Designing a minibinder for a bacterial COQ10 START domain protein

The target is a bacterial protein annotated as coenzyme Q-binding protein COQ10 START domain-containing protein, and the sequence here may be one domain of it. Its site combines a hydrophobic loop, neighboring strands and loops with accessible backbone groups, and part of a helix.

Target sequence: MVHTLVQKQWLPLSVNQAWQFFATPANLNEITPADMVFEIVSEVPEKMFPGLMIFYVIRPFLNIPLKWRTEITQVKEEVFFIDEQRKGPYKLWHHEHHFEAQDGGVLMTDILHYDIGKSVLGWLAGKWFVHQKVKQIFAFRRQKLEVLFPSAAV

The starting design is a helical minibinder of 82 residues: SEYEEELERVKAEARALLAEIERIRRDPGSTDEEFAEFVRRLREAADRFNALPEDDPELTQLIVGTMRMGSQEYAARERRRQ

Computed backbone of the complex, before any changes:
Amino acid sequence: MVHTLVQKQWLPLSVNQAWQFFATPANLNEITPADMVFEIVSEVPEKMFPGLMIFYVIRPFLNIPLKWRTEITQVKEEVFFIDEQRKGPYKLWHHEHHFEAQDGGVLMTDILHYDIGKSVLGWLAGKWFVHQKVKQIFAFRRQKLEVLFPSAAV
Amino acid sequence: SEYEEELERVKAEARALLAEIERIRRDPGSTDEEFAEFVRRLREAADRFNALPEDDPELTQLIVGTMRMGSQEYAARERRRQ
Repeated sequence: MVHTLVQKQWLPLSVNQAWQFFATPANLNEITPADMVFEIVSEVPEKMFPGLMIFYVIRPFLNIPLKWRTEITQVKEEVFFIDEQRKGPYKLWHHEHHFEAQDGGVLMTDILHYDIGKSVLGWLAGKWFVHQKVKQIFAFRRQKLEVLFPSAAV
Repeated sequence: SEYEEELERVKAEARALLAEIERIRRDPGSTDEEFAEFVRRLREAADRFNALPEDDPELTQLIVGTMRMGSQEYAARERRRQ
């Protein structure tokens, strides 16, 4: 079953600044939970383009490497980009990143469509675990962005 | 196909590894040698997973879930040594 998560977060950045941060894959480690920190092992061009493959390695246990792949499927500079899993734990992973100038900053909208497929631990327990992981990724992302780009104090 | 046969063999090993780490975690008498053998087998399974030309989300979840359970057991063994 396809699930949808939508997260909106306003940041005190210009659209250009937000684009530069999020369109640079290495920066995403700063907003990624520690057990999902990754190493990019492919060449990353200065600009993303539709069809770009990003190959990366995560090491979730005792430095054992797992190879993962993402395709950037659509790009409209400083407006949106879409990434889709090509090798990873999901049956479907489609993640849209939208940027809209608003109130002197940027409203960033994440739209995630995902399907975890069949559970290997029994459908309830395994599905629950994977769904909690997805929620944890986005909750951590929100918290870290608030630290990195704090709004002005009242 | 050759891919499909290897995929099923790696899935079978991944399921056996998941069962083995569940057994180790339930057994307070399980030894460091048993856990080390689990880690060795898991590393080999991960190598085979990484070599597969196409993705299979079920196998990926098996490997990642097994690693998470291994990480929890590793932490528990480290605490018992302290």

All structures and outcomes here are computed predictions, so real binding may differ. Each candidate makes one substitution in the best design so far, and only improvements are carried forward.

1. What does R43E do? In the binder's second helix, R43 hydrogen-bonds to the backbone of target L62 and rests against target I64. The candidate is predicted to bind far more weakly, and it cannot be reliably placed on the target. Glutamate is shorter and oppositely charged, and it probably fails to replace arginine as a hydrogen-bond donor.

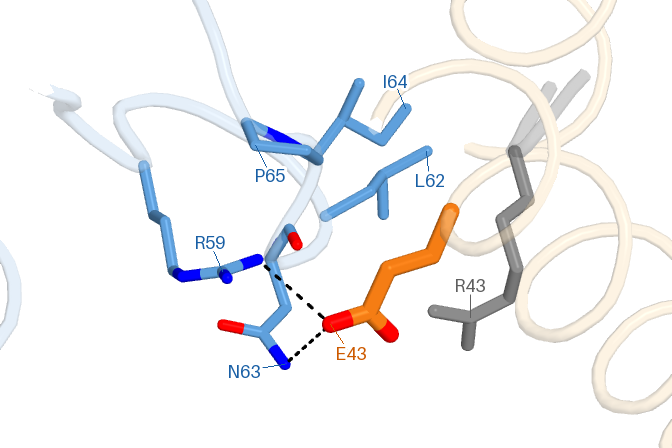
R43E is shown with the old side chain in gray, the new one in orange, and target R59, L62, N63, I64 and P65 in blue. Only one of the repeated predictions is pictured each time, with dashes for its possible hydrogen bonds; some don't hold up in repeat predictions, and the text doesn't count them.

2. How does L42K fare? Binder L42, also in the second helix, lies against target F61 and I64. Lysine is predicted to destabilize the complex greatly, leaving no dependable binding arrangement. The likely cost is pushing a charged group against the hydrophobic loop.

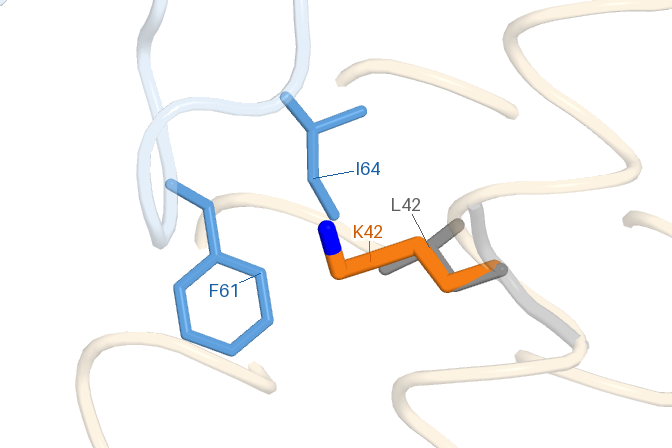
L42K is overlaid on the earlier design's pose, beside target F61 and I64.

3. What follows from D55N? D55 sits in the loop between the binder's second and third helices and touches target K87. This candidate is predicted to bind more tightly and becomes the best design so far. N55 keeps that contact and adds a hydrogen bond to the backbone of target G88. Its amide can donate a hydrogen bond where aspartate cannot, which may explain the gain.

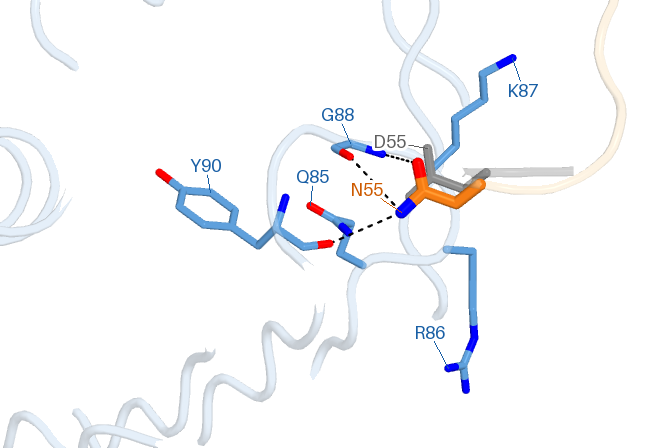
D55N appears with target Q85, R86, K87, G88 and Y90.

4. Does M69L make a difference? M69, in the binder's third helix, has no consistent contact with the target. Predicted binding is about the same, so methionine stays. L69 reaches target W123, but binder P57 loses target Y90, and binder T60 loses its packing and hydrogen bond with target G88. These changes may offset one another.

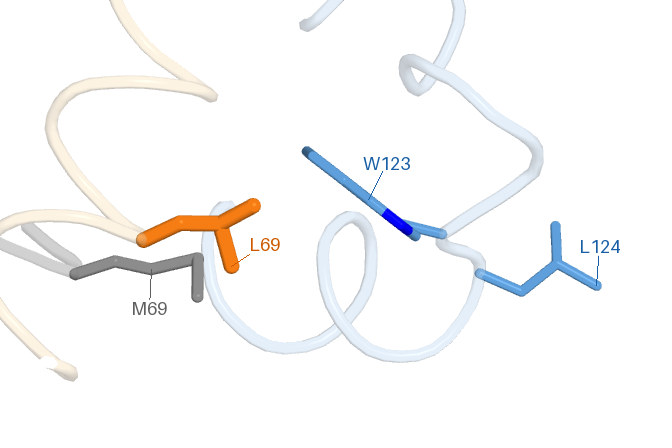
M69L is drawn near target W123 and L124.

5. What happens with E22V? E22, in the binder's first helix, only grazes target W123. The candidate is level by the score and is set aside. V22 makes no lasting contact, suggesting a peripheral position. Elsewhere, binder R43, R68 and S71 gain contacts along target F61 to N63, while binder V39 and L42 lose contacts there.

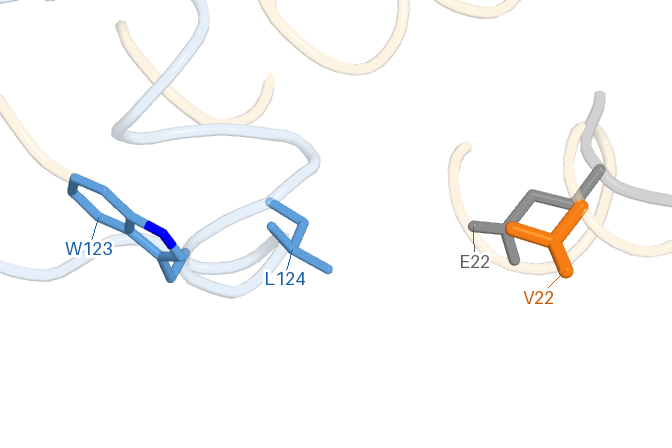
E22V is shown with target W123 and L124.

6. How does R43M compare? It replaces the binder arginine that bonds to the backbone of target L62 and leans on target I64. The candidate is predicted to bind far worse, with no trustworthy placement on the target. Methionine offers a long nonpolar chain but, like glutamate, no hydrogen-bond donor. Together the two results suggest that arginine's polar tip matters.

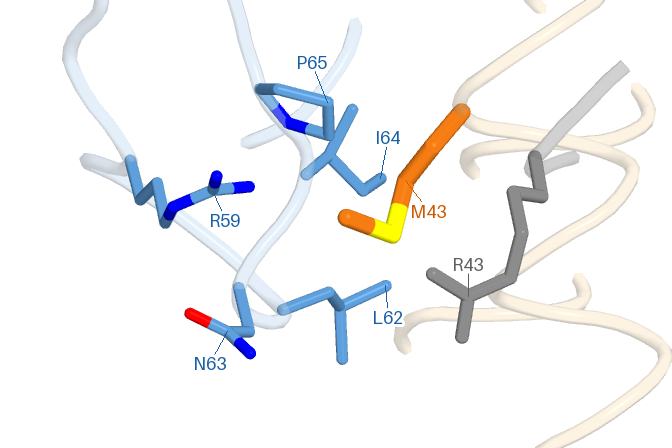
R43M appears beside target R59, L62, N63, I64 and P65.

7. What is the effect of S71F? The small S71, in the binder's third helix, touches target F61. Phenylalanine is inferior by the score and is not kept. F71 contacts both F61 and L62 of the target, but binder Y74 loses its hold on target F61. The ring may crowd a space better suited to a small residue.

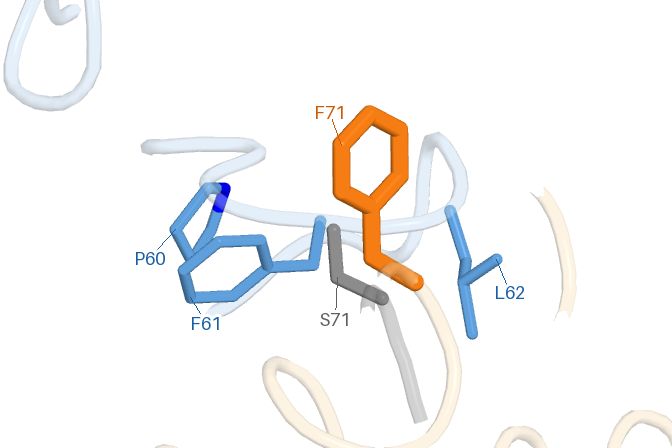
S71F is drawn with target P60, F61 and L62.

8. What does E58F bring? E58, early in the binder's third helix, rests on target V120. Predicted binding is essentially unchanged, and glutamate stays. F58 meets the same valine, so the ring apparently finds little extra to grip. Contacts along the target's hydrophobic loop shift as they do with E22V.

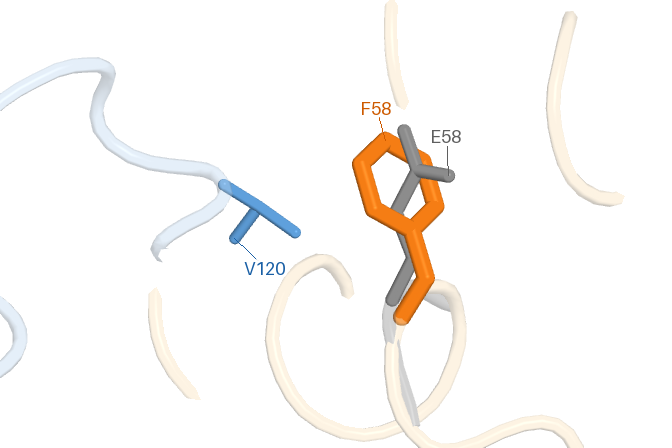
E58F is shown next to target V120.

9. How does R68Y turn out? R68, in the binder's third helix, lies against F129 in a target helix. The complex is predicted to be about as stable as before, so arginine remains. Y68 keeps that contact and adds target F61, and binder S71 gains target L62. Binder V39 and L42 lose contacts with those loop residues, perhaps cancelling any benefit.

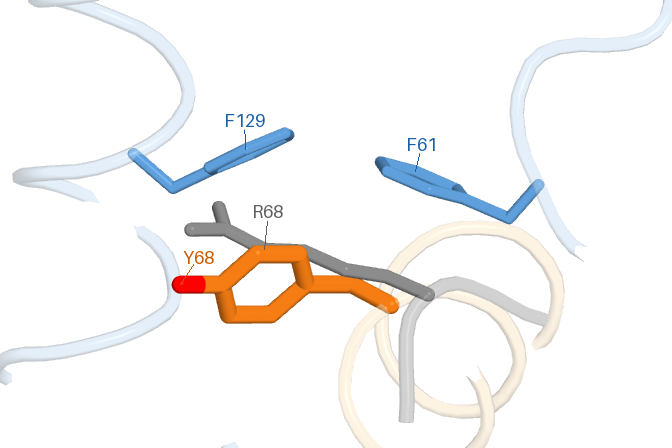
R68Y appears with target F61 and F129.

10. What comes of V64L? V64, in the binder's third helix, contacts target W68. Leucine is predicted to stabilize the complex and joins D55N in the best design so far. L64 touches target L66 and P89 as well as W68. Its longer side chain probably fills this hydrophobic patch more completely, and leucine also generally suits a helix better than valine.

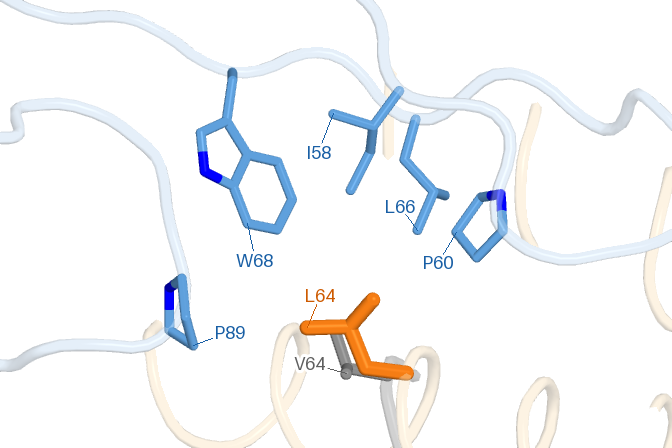
V64L is drawn among target I58, P60, L66, W68 and P89.

11. How does M69L behave with binder L64 in place? Binder M69 still has no regular partner on the target. The candidate is comparable by the score and is not retained. L69 finds no partner either, so the position seems to contribute little. Elsewhere, binder N55 gains a hydrogen bond to the backbone of target Y90.

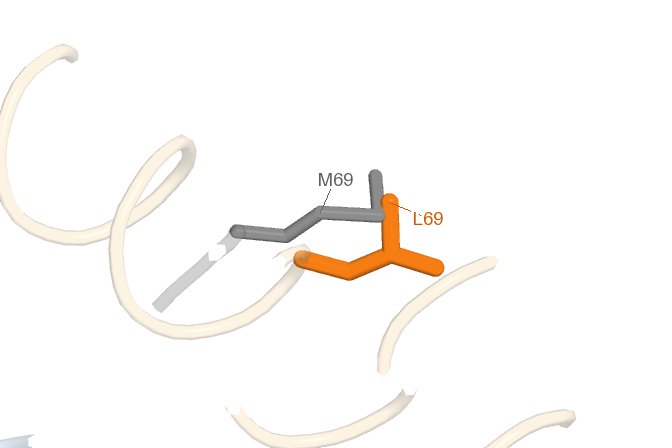
M69L is shown with no target residue close enough to draw.

12. What does F49L do? In the binder's second helix, F49 presses against target L66 and K87, and its backbone hydrogen-bonds to that lysine. The candidate is predicted to bind better, and F49L is carried forward. L49 only brushes those residues. Elsewhere, binder R43 gains a hydrogen bond to the backbone of target N63, binder P57 reaches target K91, and binder R68 reaches target F61, while binder V39 and L42 lose loop contacts. The smaller side chain may let the binder settle differently, but similar shifts occur in neutral candidates, so the contacts do not fully explain the gain.

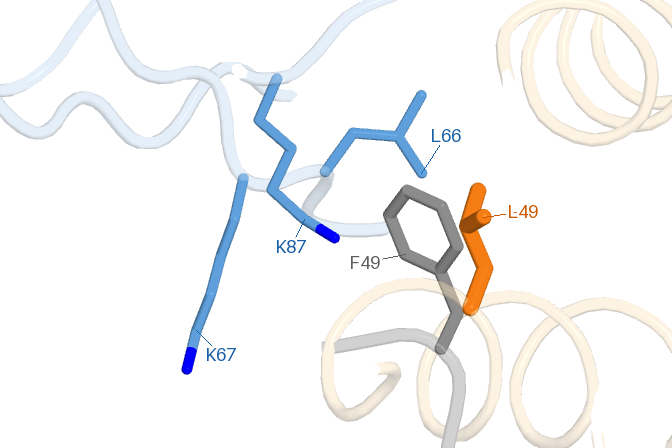
F49L appears beside target L66, K67 and K87.

13. Does L18W change the picture? L18, in the binder's first helix, makes no persistent target contact. The candidate is predicted to bind about as well, and leucine stays. W18 reaches target L121, but this contact outside the main site seems to add little.

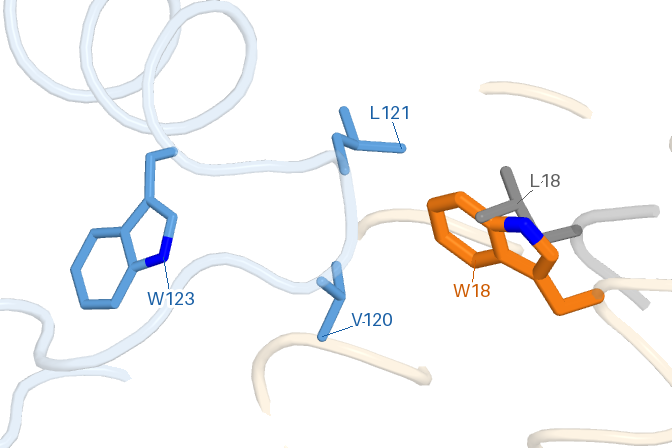
L18W is drawn with target V120, L121 and W123.

14. How does R68Y fare alongside binder L49 and L64? Binder R68 now touches both F61 and F129 of the target. Predicted binding again holds steady, and the substitution is dropped. Y68 contacts only target F61, which suggests that the contact with target F129 is dispensable.

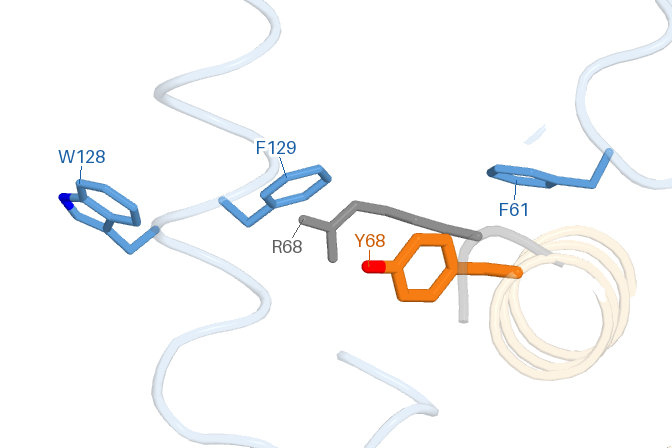
R68Y is shown near target F61, W128 and F129.

15. What happens with N50Y? N50, in the binder's second helix, hydrogen-bonds to the backbone of target P65 and K67 and sits against target L66 and K67. Tyrosine is predicted to destabilize the complex severely, and the binder's position becomes uncertain. A compact amide can both donate and accept hydrogen bonds along a strand edge, a geometry the bulky ring probably cannot reproduce.

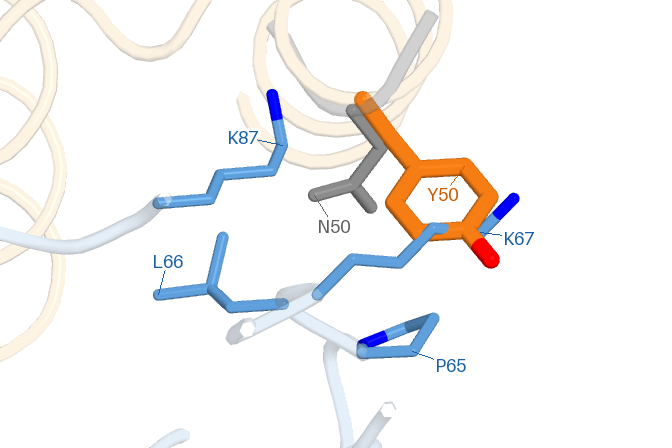
N50Y is overlaid on the earlier design's pose, with target P65, L66, K67 and K87.

16. Where does R68F stand? It replaces the binder arginine lying against target F61 and F129. The two designs are about equal by the score, so arginine is retained. Like tyrosine in this setting, F68 touches only target F61. The position appears to accept either a long charged side chain or an aromatic one.

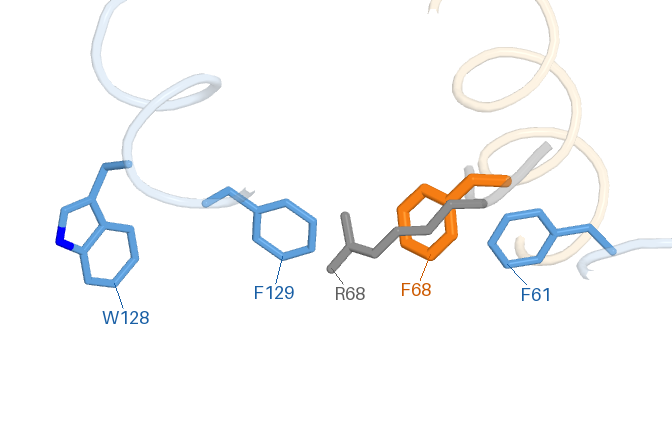
R68F appears with target F61, W128 and F129.

17. What is the effect of V39T? V39, in the binder's second helix, now makes only glancing contact with target L62. Predicted binding is much the same, and valine stays. T39 has no sustained contact, and a polar residue of similar size is probably tolerated because the position lies at the rim.

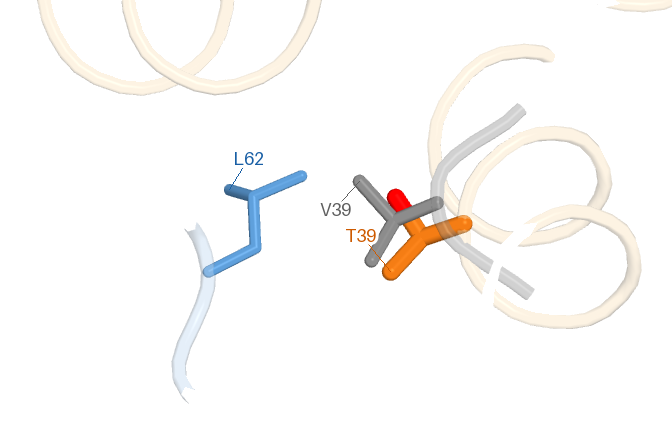
V39T is drawn beside target L62.

18. How does P57S compare? P57, at the start of the binder's third helix, rests against target Y90 and K91. The complex is predicted to be similarly stable, so proline remains. S57 keeps target Y90 and trades target K91 for P89, apparently an even exchange.

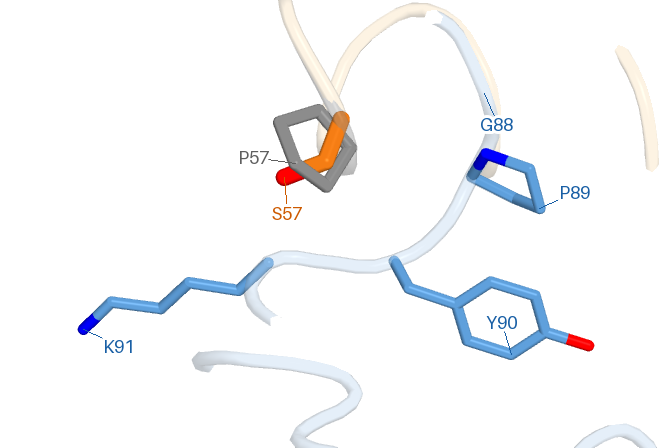
P57S is shown with target G88, P89, Y90 and K91.

The best design overall carries F49L/D55N/V64L. It is predicted to bind far more tightly than the start, and its interface is modelled with confidence.

Final sequence: SEYEEELERVKAEARALLAEIERIRRDPGSTDEEFAEFVRRLREAADRLNALPENDPELTQLILGTMRMGSQEYAARERRRQ

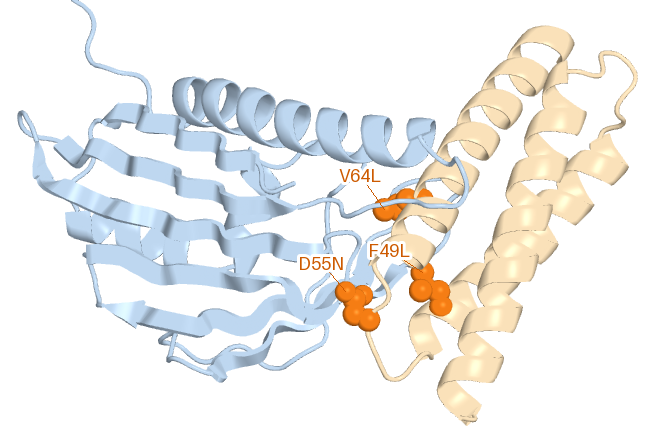
The whole final complex shows the target in pale blue and the binder in pale orange, with the side chains of F49L/D55N/V64L as orange spheres.

The predictions favor a binder that covers this target's hydrophobic surface with well-fitted nonpolar side chains. In the final model, binder L64 and M67 share target P60, F61 and L66, while binder L42 covers target I64. Leucine is preferred to valine at binder position 64 and to phenylalanine at 49, so fit appears to matter more than size. Binder R68, S71 and Y74 complete the cover over target F61 and L62.

Around this patch, the predictions favor polar side chains that hydrogen-bond to the target's backbone. Binder R43 reaches target L62 and N63, binder N50 pairs with target P65 and K67, and binder N55 bonds to target G88. Binder Q61 bonds to target P89 and I116, and binder T60 sits against target W68, G88 and P89, though neither position is tested by substitution.

The changes to avoid in the binder, by these predictions, are removing the donor at 43, putting a charge at 42, and placing a bulky ring at 50 or 71. Binder positions 18, 22, 39, 57, 58, 68 and 69 tolerate the substitutions tried, but extra hydrophobic surface among them brings no clear predicted gain.